A binder for this toxin subunit, from a toxin-antitoxin system of the Bacteroidota/Chlorobiota group, faces a chemically mixed surface. Aliphatic and aromatic side chains lie beside charged groups and exposed backbone, so the binder must cover the nonpolar patches while supplying partners for any polar groups it takes out of water.

The target sequence is: MQNLNKENIIEFIRKNKTFLHDKYGVLSIGLMGSYARGEQTAESDIDLMVKFKEVDYSNLVKLTTFLEEKFESKIDIIIDNKYLSKKFRELNENDTINA

The starting design is a helical minibinder of 94 residues: NSEDKFSADEIEEFVDELIEEYEEEGEELIEKLDEDVTEEAKKALRLAIRQMRKMFLANKEDFDYLDAEETEDYIEEWISDQFDLFIKFVEENQ

Here is the predicted structure of the unmutated complex.
């Protein structure tokens, strides 16, 4: 994906949401950071906020690896769990895909 | 009162010190694993460490509402929770 941007990341997630749910237990994925703001460079990480049905580091590792291969970029996931700031979650909700 | 609160720099130092201790412990556990699972366990540890740092950054403004003891308790809880998830991963891959 040579010209990676917010729109093509979100479209990939939307297109594959059932697969991500079934394979990795993903309930939602939100795009954050420089890609969400349109400020990314070629060196930018893809920052994602992910809610899992059940948090399991096996699925976290596998999901991260899968997305790194697909986007050819470093993937930076923060888990959306009970410790995550409500304000932080709300600020990033607009770019979130529910599976 | 403001004297019972950590500064932002003090909170970051506390988080960094805890993460460093857990990272060292995690590395020692990985050294005991079979070579087949070592690279996946290393990735899991890196991801656990990043969760700890990302949660600090995501939650920074919430610390304004906590005293020093509440701040320490809260940080210790979510950091240890991430390390426990890493430990579970290691145990399942032995």
């Amino acid at each position: 994906m040579q010209n990676l941007n917010k729109e093509n990341i979100i479209e990939f997630i939307r297109k594959n949401k059932t697969f991500l749910h079934d394979k990795y237990g993903v309930l939602s994925i939100g795009l954050m950071g420089s890609y969400a703001r349109g400020e990314q460079t070629a060196e930018s990480d893809i920052d994602l906020m992910v809610k899992f049905k059940e948090v399991d580091y096996s699925n976290l590792v596998k999901l991260t690896t899968f997305l790194e291969e697909k986007f050819e970029s470093k993937i930076d996931i923060i888990i959306d769990n009970k410790y995550l700031s409500k304000k932080f979650r709300e600020l990033n909700e607009n770019d979130t895909i529910n599976a | 009162n403001s004297e019972d609160k950590f500064s932002a720099d003090e909170i970051e130092e506390f988080v960094d010190e805890l993460i460093e201790e857990y990272e060292e412990e995690g590395e020692e556990l990985i050294e005991k694993l079979d070579e087949d699972v070592t690279e996946e366990a290393k990735k899991a540890l890196r991801l656990a460490i990043r969760q700890m740092r990302k949660m600090f950054l995501a939650n920074k403004e919430d610390f304004d509402y906590l005293d020093a003891e509440e701040t320490e308790d809260y940080i210790e809880e979510w950091i240890s929770d991430q390390f426990d998830l890493f430990i579970k991963f290691v145990e399942e891959n032995q």

All structures and outcomes here are computed, and none has been measured. Each round mutates the best binder so far, called the incumbent.

Round 1 tries M55L+D81Y+F89Y. Met55, on the binder's second helix, rests against target Ile78, Tyr83 and Leu84. On its third helix, Asp81 hydrogen-bonds to target Tyr83, and Phe89 covers target Tyr57 and Ser58. Carrying these mutations, the binder forms a predicted interaction that about matches the incumbent's, so they are not kept. Leu55 retains only target Leu84, while both tyrosines preserve the earlier packing, which may explain the tolerance.

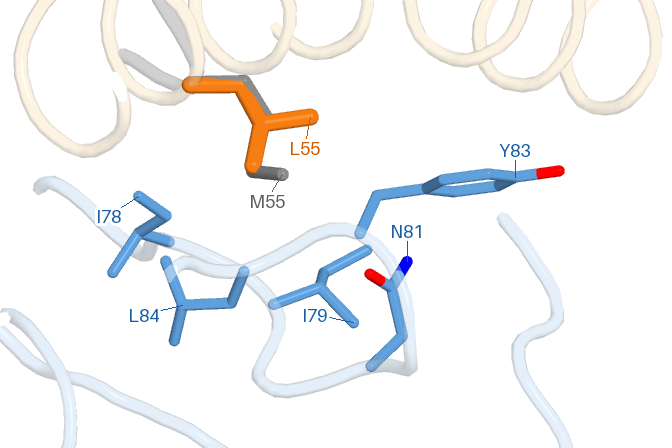
M55L is shown near target Ile78, Tyr83 and Leu84, with the old side chain gray, the new one orange and target residues blue. In every panel, a dashed line is a polar contact in that particular model; the discussion ignores those that don't recur across predictions.

Round 2 tries A58H+Q82Y+F89T. Binder Ala58 touches target Phe88, while Gln82 hydrogen-bonds to target Tyr57, which Phe89 also covers. With these in place, the binder is predicted to underperform the incumbent by far. His58 adds target Ile78 and Tyr82 bonds to target Asn81, but Thr89 loses target Ser58, and binder Lys43 loses its polar contacts. The larger side chains may disturb how the helices sit.

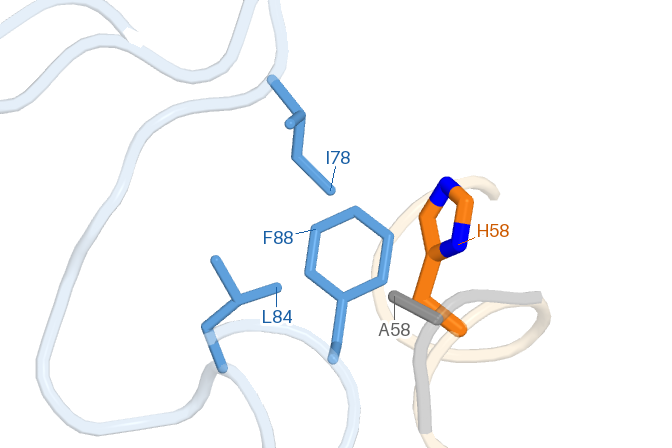
A58H is shown with target Ile78, Leu84 and Phe88.

Round 3 tries K54R+E77K+F86N. Binder Lys54 forms salt bridges with target Asp47 and Asp76, Glu77 bonds to target Tyr83, and Phe86 leans on target Tyr57. The computed verdict is a severely impaired binder. No reliable pose emerges, so contacts cannot explain the result, although asparagine plausibly makes a poor cover for an aromatic ring.

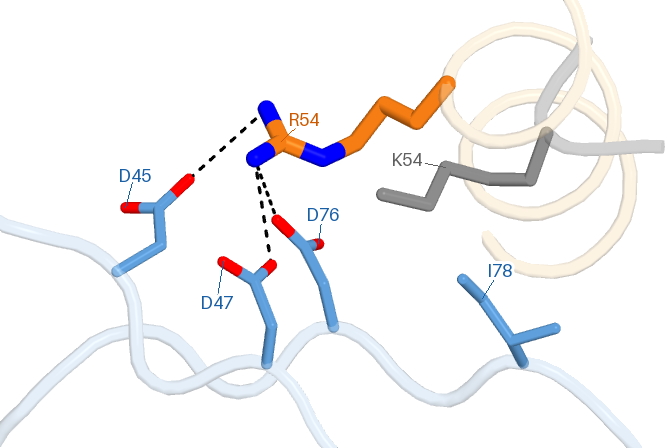
K54R is shown with target Asp45, Asp47 and Asp76.

Round 4 tries Q51I+M55V+F86W. Binder Gln51 hydrogen-bonds to the backbone of target Ile77 and Ile79, while Met55 and Phe86 meet target Tyr83 and Tyr57, respectively. The modelled interaction is far weaker than the incumbent's. The binder cannot be placed with confidence, but isoleucine's inability to make side-chain hydrogen bonds is one possible cause.

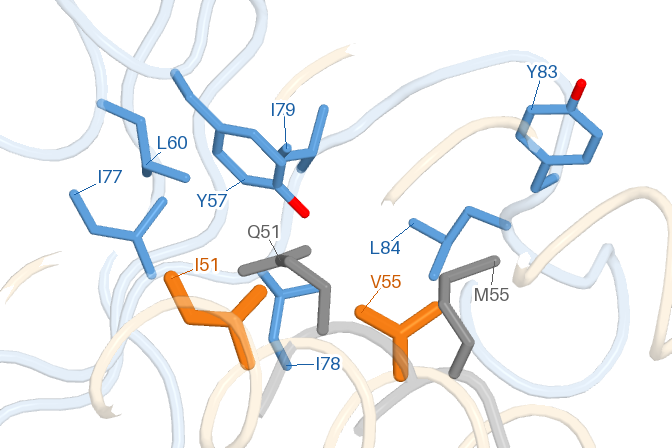
Q51I+M55V is shown with target Ile77, Ile78, Ile79 and Tyr83.

Round 5 tries A58Q+E61Q+D62F+F89P. Binder Glu61 pairs with target Lys87 and Asp62 bonds to target Ser85, while Ala58 and Phe89 touch target Phe88 and Tyr57. The variant is predicted to fall far short of the incumbent. Phe62 reaches target Lys87 and Leu91, but the binder shifts, Gln61 disengages and Gln51 lets go of target Ile79. Proline may also distort the third helix.

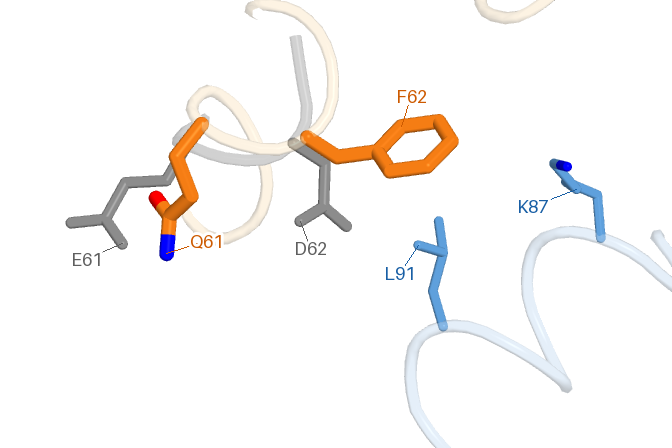
D62F+E61Q is shown with target Lys87 and Leu91, the old binder laid onto the new pose.

Round 6 tries E61D+L85M+F86A+F89M. Binder Glu61 pairs with target Lys87, and Leu85, Phe86 and Phe89 cluster around target Tyr57. The predicted verdict is a greatly impaired binder. Without a dependable pose, thinning of this nonpolar cluster is only a plausible explanation.

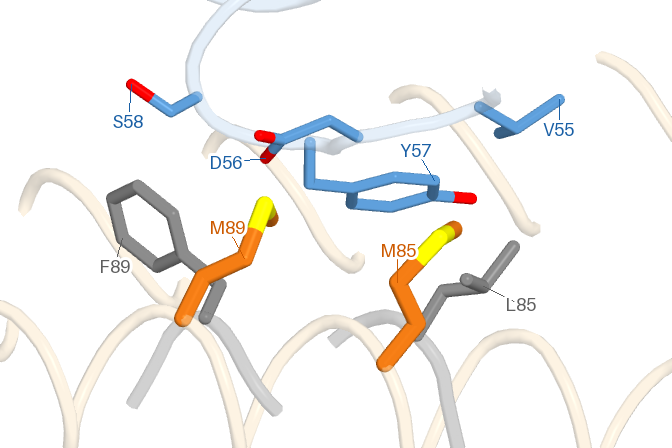
F89M+L85M is laid onto the earlier design's pose beside target Val55, Tyr57 and Ser58.

Round 7 tries A48L+E77M+W78Q+D81F. Binder Ala48 touches target Tyr57, while Glu77, Trp78 and Asp81 surround target Tyr83. The expected interaction is much weaker than the incumbent's. No trustworthy contacts are available, though crowding at one tyrosine or lost hydrogen bonds at the other could contribute.

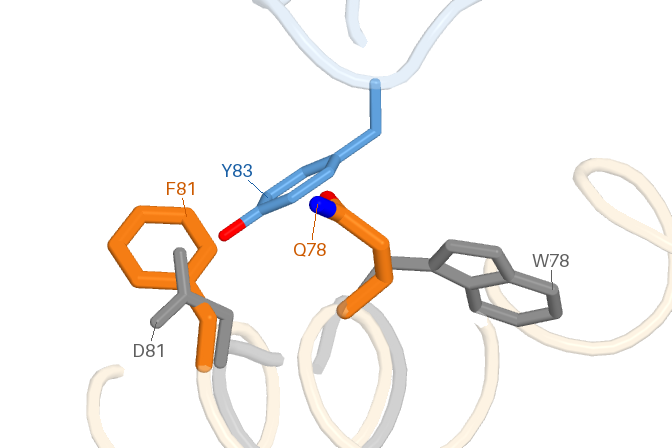
D81F+W78Q is laid onto the earlier design's pose beside target Tyr83.

Round 8 tries K43L+M55E+A58S. Binder Lys43 bonds to target Thr65 and pairs with target Glu68, while Met55 and Ala58 cover the target's Ile78, Leu84 and Phe88 patch. With these changes, the binder is modelled to trail the incumbent badly. Leu43 makes only packing contacts, Glu55 bonds to target Asn81, and Ser58 bonds to the target backbone. The new bonds may not repay a lost salt bridge and a charge placed beside nonpolar groups.

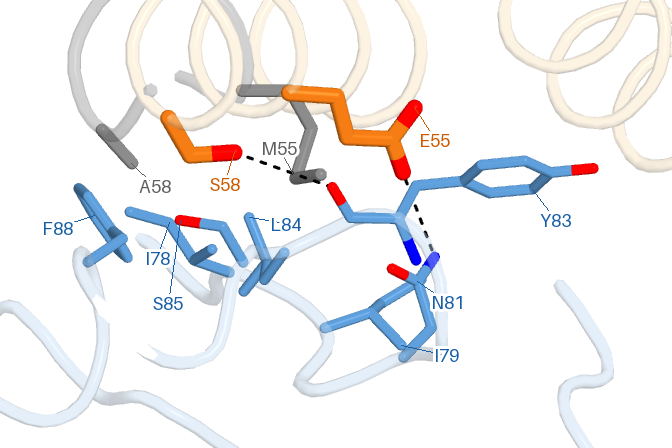
M55E+A58S is shown with target Asn81, Tyr83, Leu84 and Phe88.

Round 9 tries A48G+M55D+F86M. Binder Ala48 and Phe86 both touch target Tyr57, and Met55 lies against target Ile78 and Leu84. The computed verdict is a much poorer binder. Its placement is uncertain, but glycine and aspartate both tend to destabilize helices, and aspartate is costly to bury.

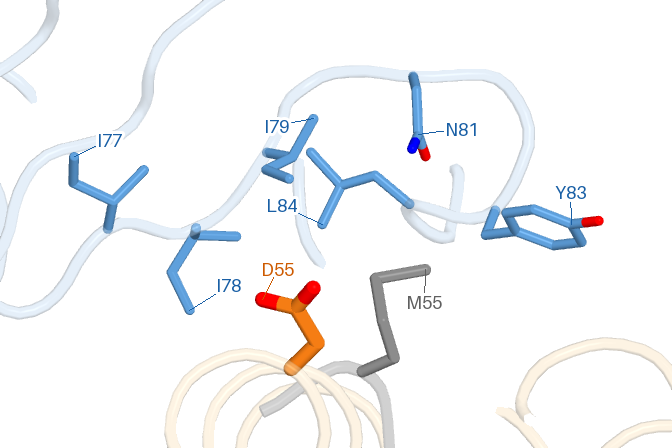
M55D is shown with target Ile78, Tyr83 and Leu84.

Round 10 tries L47V+Y74K+L85F+E92L. Binder Leu47 nestles against target Leu60, Val61 and Thr64, and Tyr74 bonds to the backbone of target Tyr83. Leu85 touches target Val55 and Tyr57, and Glu92 lies near the like charge of target Asp56. The predicted interaction is far weaker than the incumbent's. No clear pose results, and any relief of repulsion seems outweighed, perhaps by valine's shorter reach.

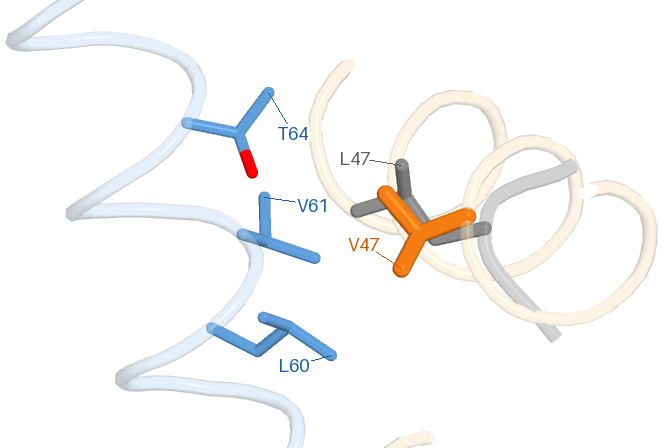
L47V is shown with target Leu60, Val61 and Thr64.

Round 11 tries M55L+A58S+E61V, at binder residues whose target partners include Leu84, Phe88 and Lys87, respectively. The variant is predicted to underperform the incumbent by a wide margin. Leu55 and Val61 make no steady contact, Ser58 only grazes the target, and binder Asn59 and Tyr74 lose their bonds to its backbone. Since M55L is tolerated in round 1, its companions or the combination probably loosen this region.

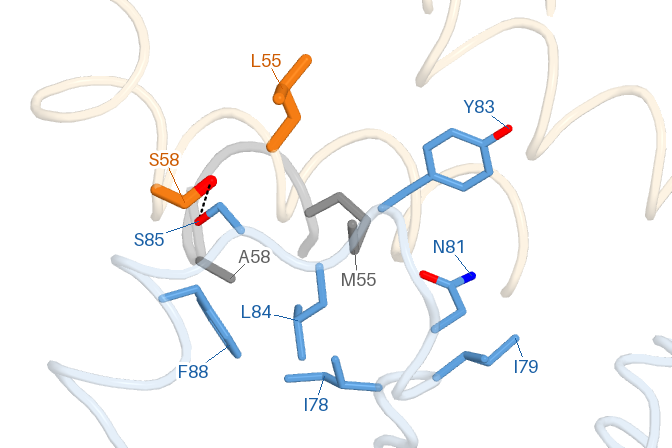
A58S+M55L is shown with target Leu84, Ser85 and Phe88.

Round 12 tries W78L+L85W+F89I. Binder Trp78 touches target Tyr83, while Leu85 and Phe89 flank target Tyr57. The modelled verdict is a severely impaired binder. There is no credible pose to interpret, though tryptophan may be too bulky for its new position.

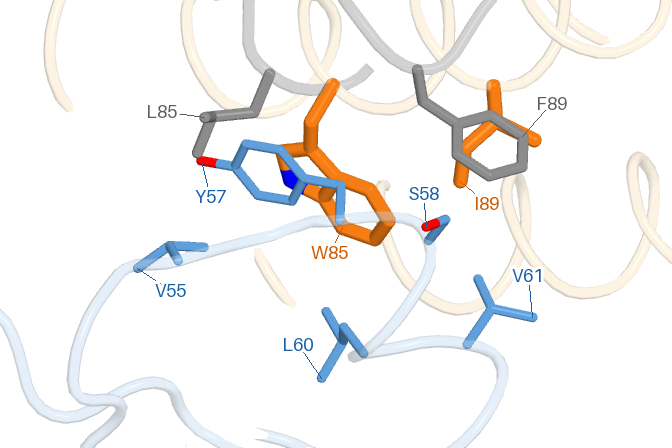
L85W+F89I is shown with target Val55, Tyr57 and Ser58.

Round 13 tries E40N+Y65E+W78I+D81Y. Binder Glu40 and the loop residue Tyr65 have no steady target contact, while Trp78 and Asp81 meet target Tyr83. Carrying these mutations, the binder forms a stronger predicted interaction and becomes the incumbent. Binder Ile78 still touches target Tyr83, and Tyr81 spreads across target Asn81, Lys82 and Tyr83. D81Y brings neither this spread nor a gain in round 1, so the smaller neighbor may give the ring room, although no mutation is isolated.

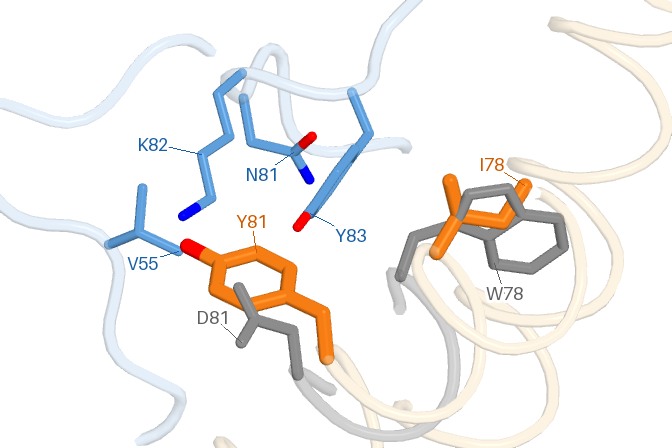
D81Y+W78I is shown with target Asn81, Lys82 and Tyr83.

Round 14 tries A48V+N59L+I78V. Binder Asn59 bonds to the backbone of target Tyr83 and Ser85, while binder Ala48 and Ile78 touch target Tyr57 and Tyr83. With these in place, the binder is expected to fall far below the incumbent. Val48 keeps its contact, but Leu59 turns to target Phe88, Val78 only brushes target Tyr83, and Asp62 loses its bond. Losing polar anchors on the target loop is a likely cost.

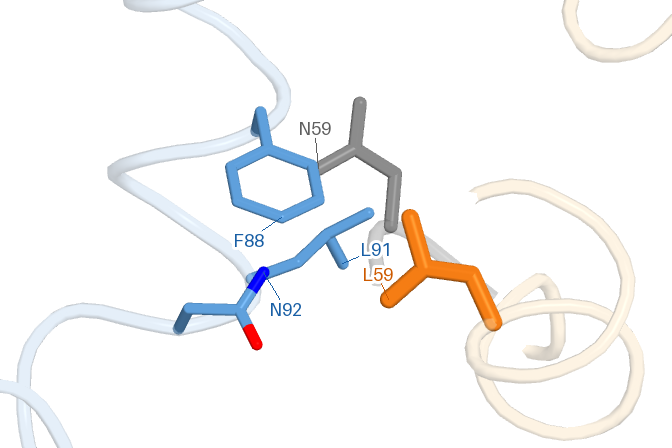
N59L is shown with target Phe88, Leu91 and Asn92, the old binder laid onto the new pose.

Round 15 tries E39P+F86L+F89Y. Binder Glu39 has no steady target contact, while Phe86 and Phe89 cover target Tyr57. The computed verdict is an improved binder, which becomes the incumbent. Leu86 and Tyr89 keep that coverage, and Tyr89 also reaches target Val61 as binder Lys43 releases it. The wider reach may help, or proline may stiffen the early part of the second helix, but their effects cannot be separated.

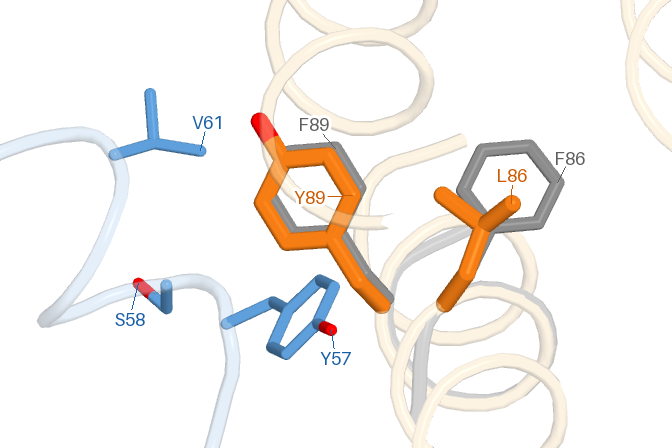
F89Y+F86L is shown with target Tyr57, Ser58 and Val61.

Round 16 tries L47I+A48W+M55Q+E77L. Binder Leu47 and Ala48 face the target helix bearing Tyr57 and Leu60, while Met55 and Glu77 touch target Tyr83. The modelled interaction is weaker than the incumbent's. Gln55 bonds to target Asn81, but Ile47 keeps only target Leu60, Leu77 disengages, and Lys54 loses target Asp47. The pose shifts, possibly to accommodate the bulky Trp48.

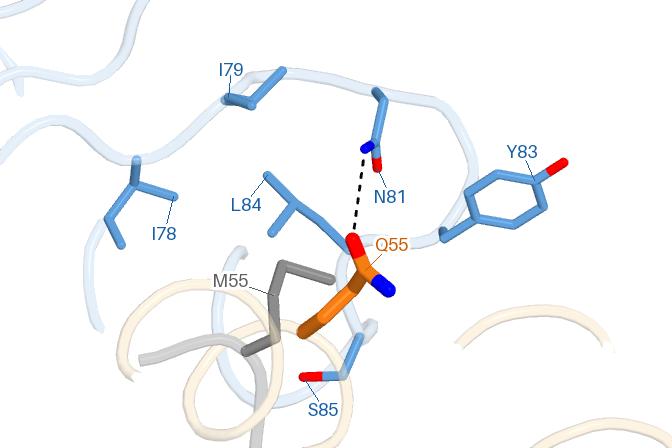
M55Q is shown with target Asn81, Tyr83, Leu84 and Ser85.

Round 17 tries A44R+L85Y+L86M+Y89F. Binder Ala44 grazes target Tyr57 and Val61, and the other three residues pack around that tyrosine. The variant is predicted to underperform the incumbent greatly. No settled pose shows why, although arginine and tyrosine could overfill this region.

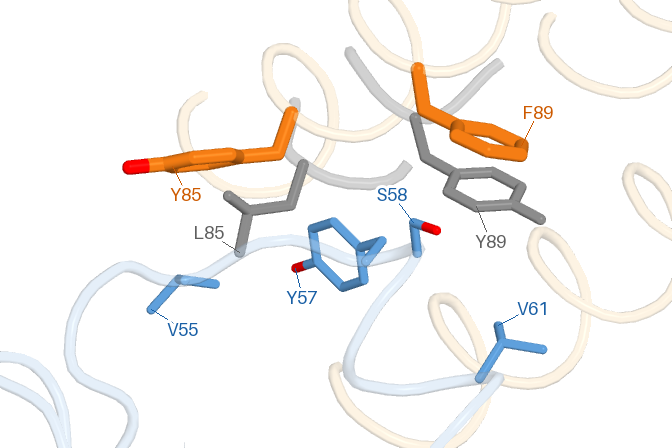
L85Y+Y89F is shown with target Val55, Tyr57 and Val61.

Round 18 tries E77D+L86F+N93R. Binder Glu77 bonds to target Tyr83, Leu86 touches target Tyr57, and Asn93 has no steady partner. The predicted verdict is a roughly equivalent binder, so the incumbent stays. Asp77 keeps its packing but loses the hydrogen bond, Phe86 still meets target Tyr57, and Arg93 bonds to target Ser58. Gains and losses appear to cancel.

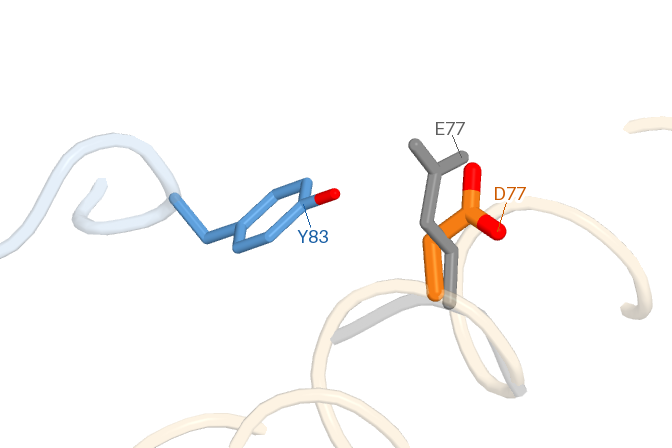
E77D is shown with target Tyr83.

The best design overall is the incumbent from round 15, which carries E39P+E40N+Y65E+W78I+D81Y+F86L+F89Y. Its interface is confidently modelled, and it is predicted to bind better than the starting design.

Its sequence is: NSEDKFSADEIEEFVDELIEEYEEEGEELIEKLDEDVTPNAKKALRLAIRQMRKMFLANKEDFDELDAEETEDYIEEIISYQFDLLIKYVEENQ

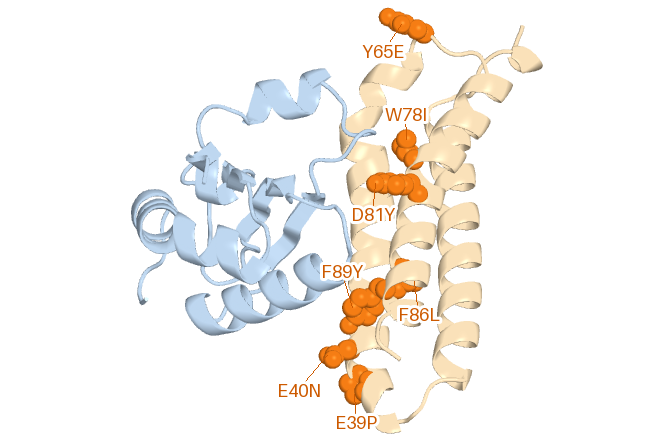
The final complex is shown with the target pale blue, the binder pale orange and side chains that differ from the start as orange spheres.

Because the mutations come in groups, preferences at single positions remain inferences. Along the binder's second helix, the predictions favor Lys43, Arg50 and Lys54 opposite target carboxylates, and the amides of Gln51 and Asn59 opposite exposed backbone. Between them, they favor nonpolar Leu47 and Met55, with small alanines at positions 48 and 58.

On the third helix, the predictions favor close packing around the target's tyrosines: binder Glu77, Ile78 and Tyr81 at target Tyr83, and binder Gln82, Leu85, Leu86 and Tyr89 at target Tyr57, with phenylalanine also tolerated at position 86. They disfavor combinations that put polar or charged groups at binder position 55, replace those alanines, install an aromatic ring at 85, remove the ring at 89, or trade the backbone-binding amides for hydrocarbon.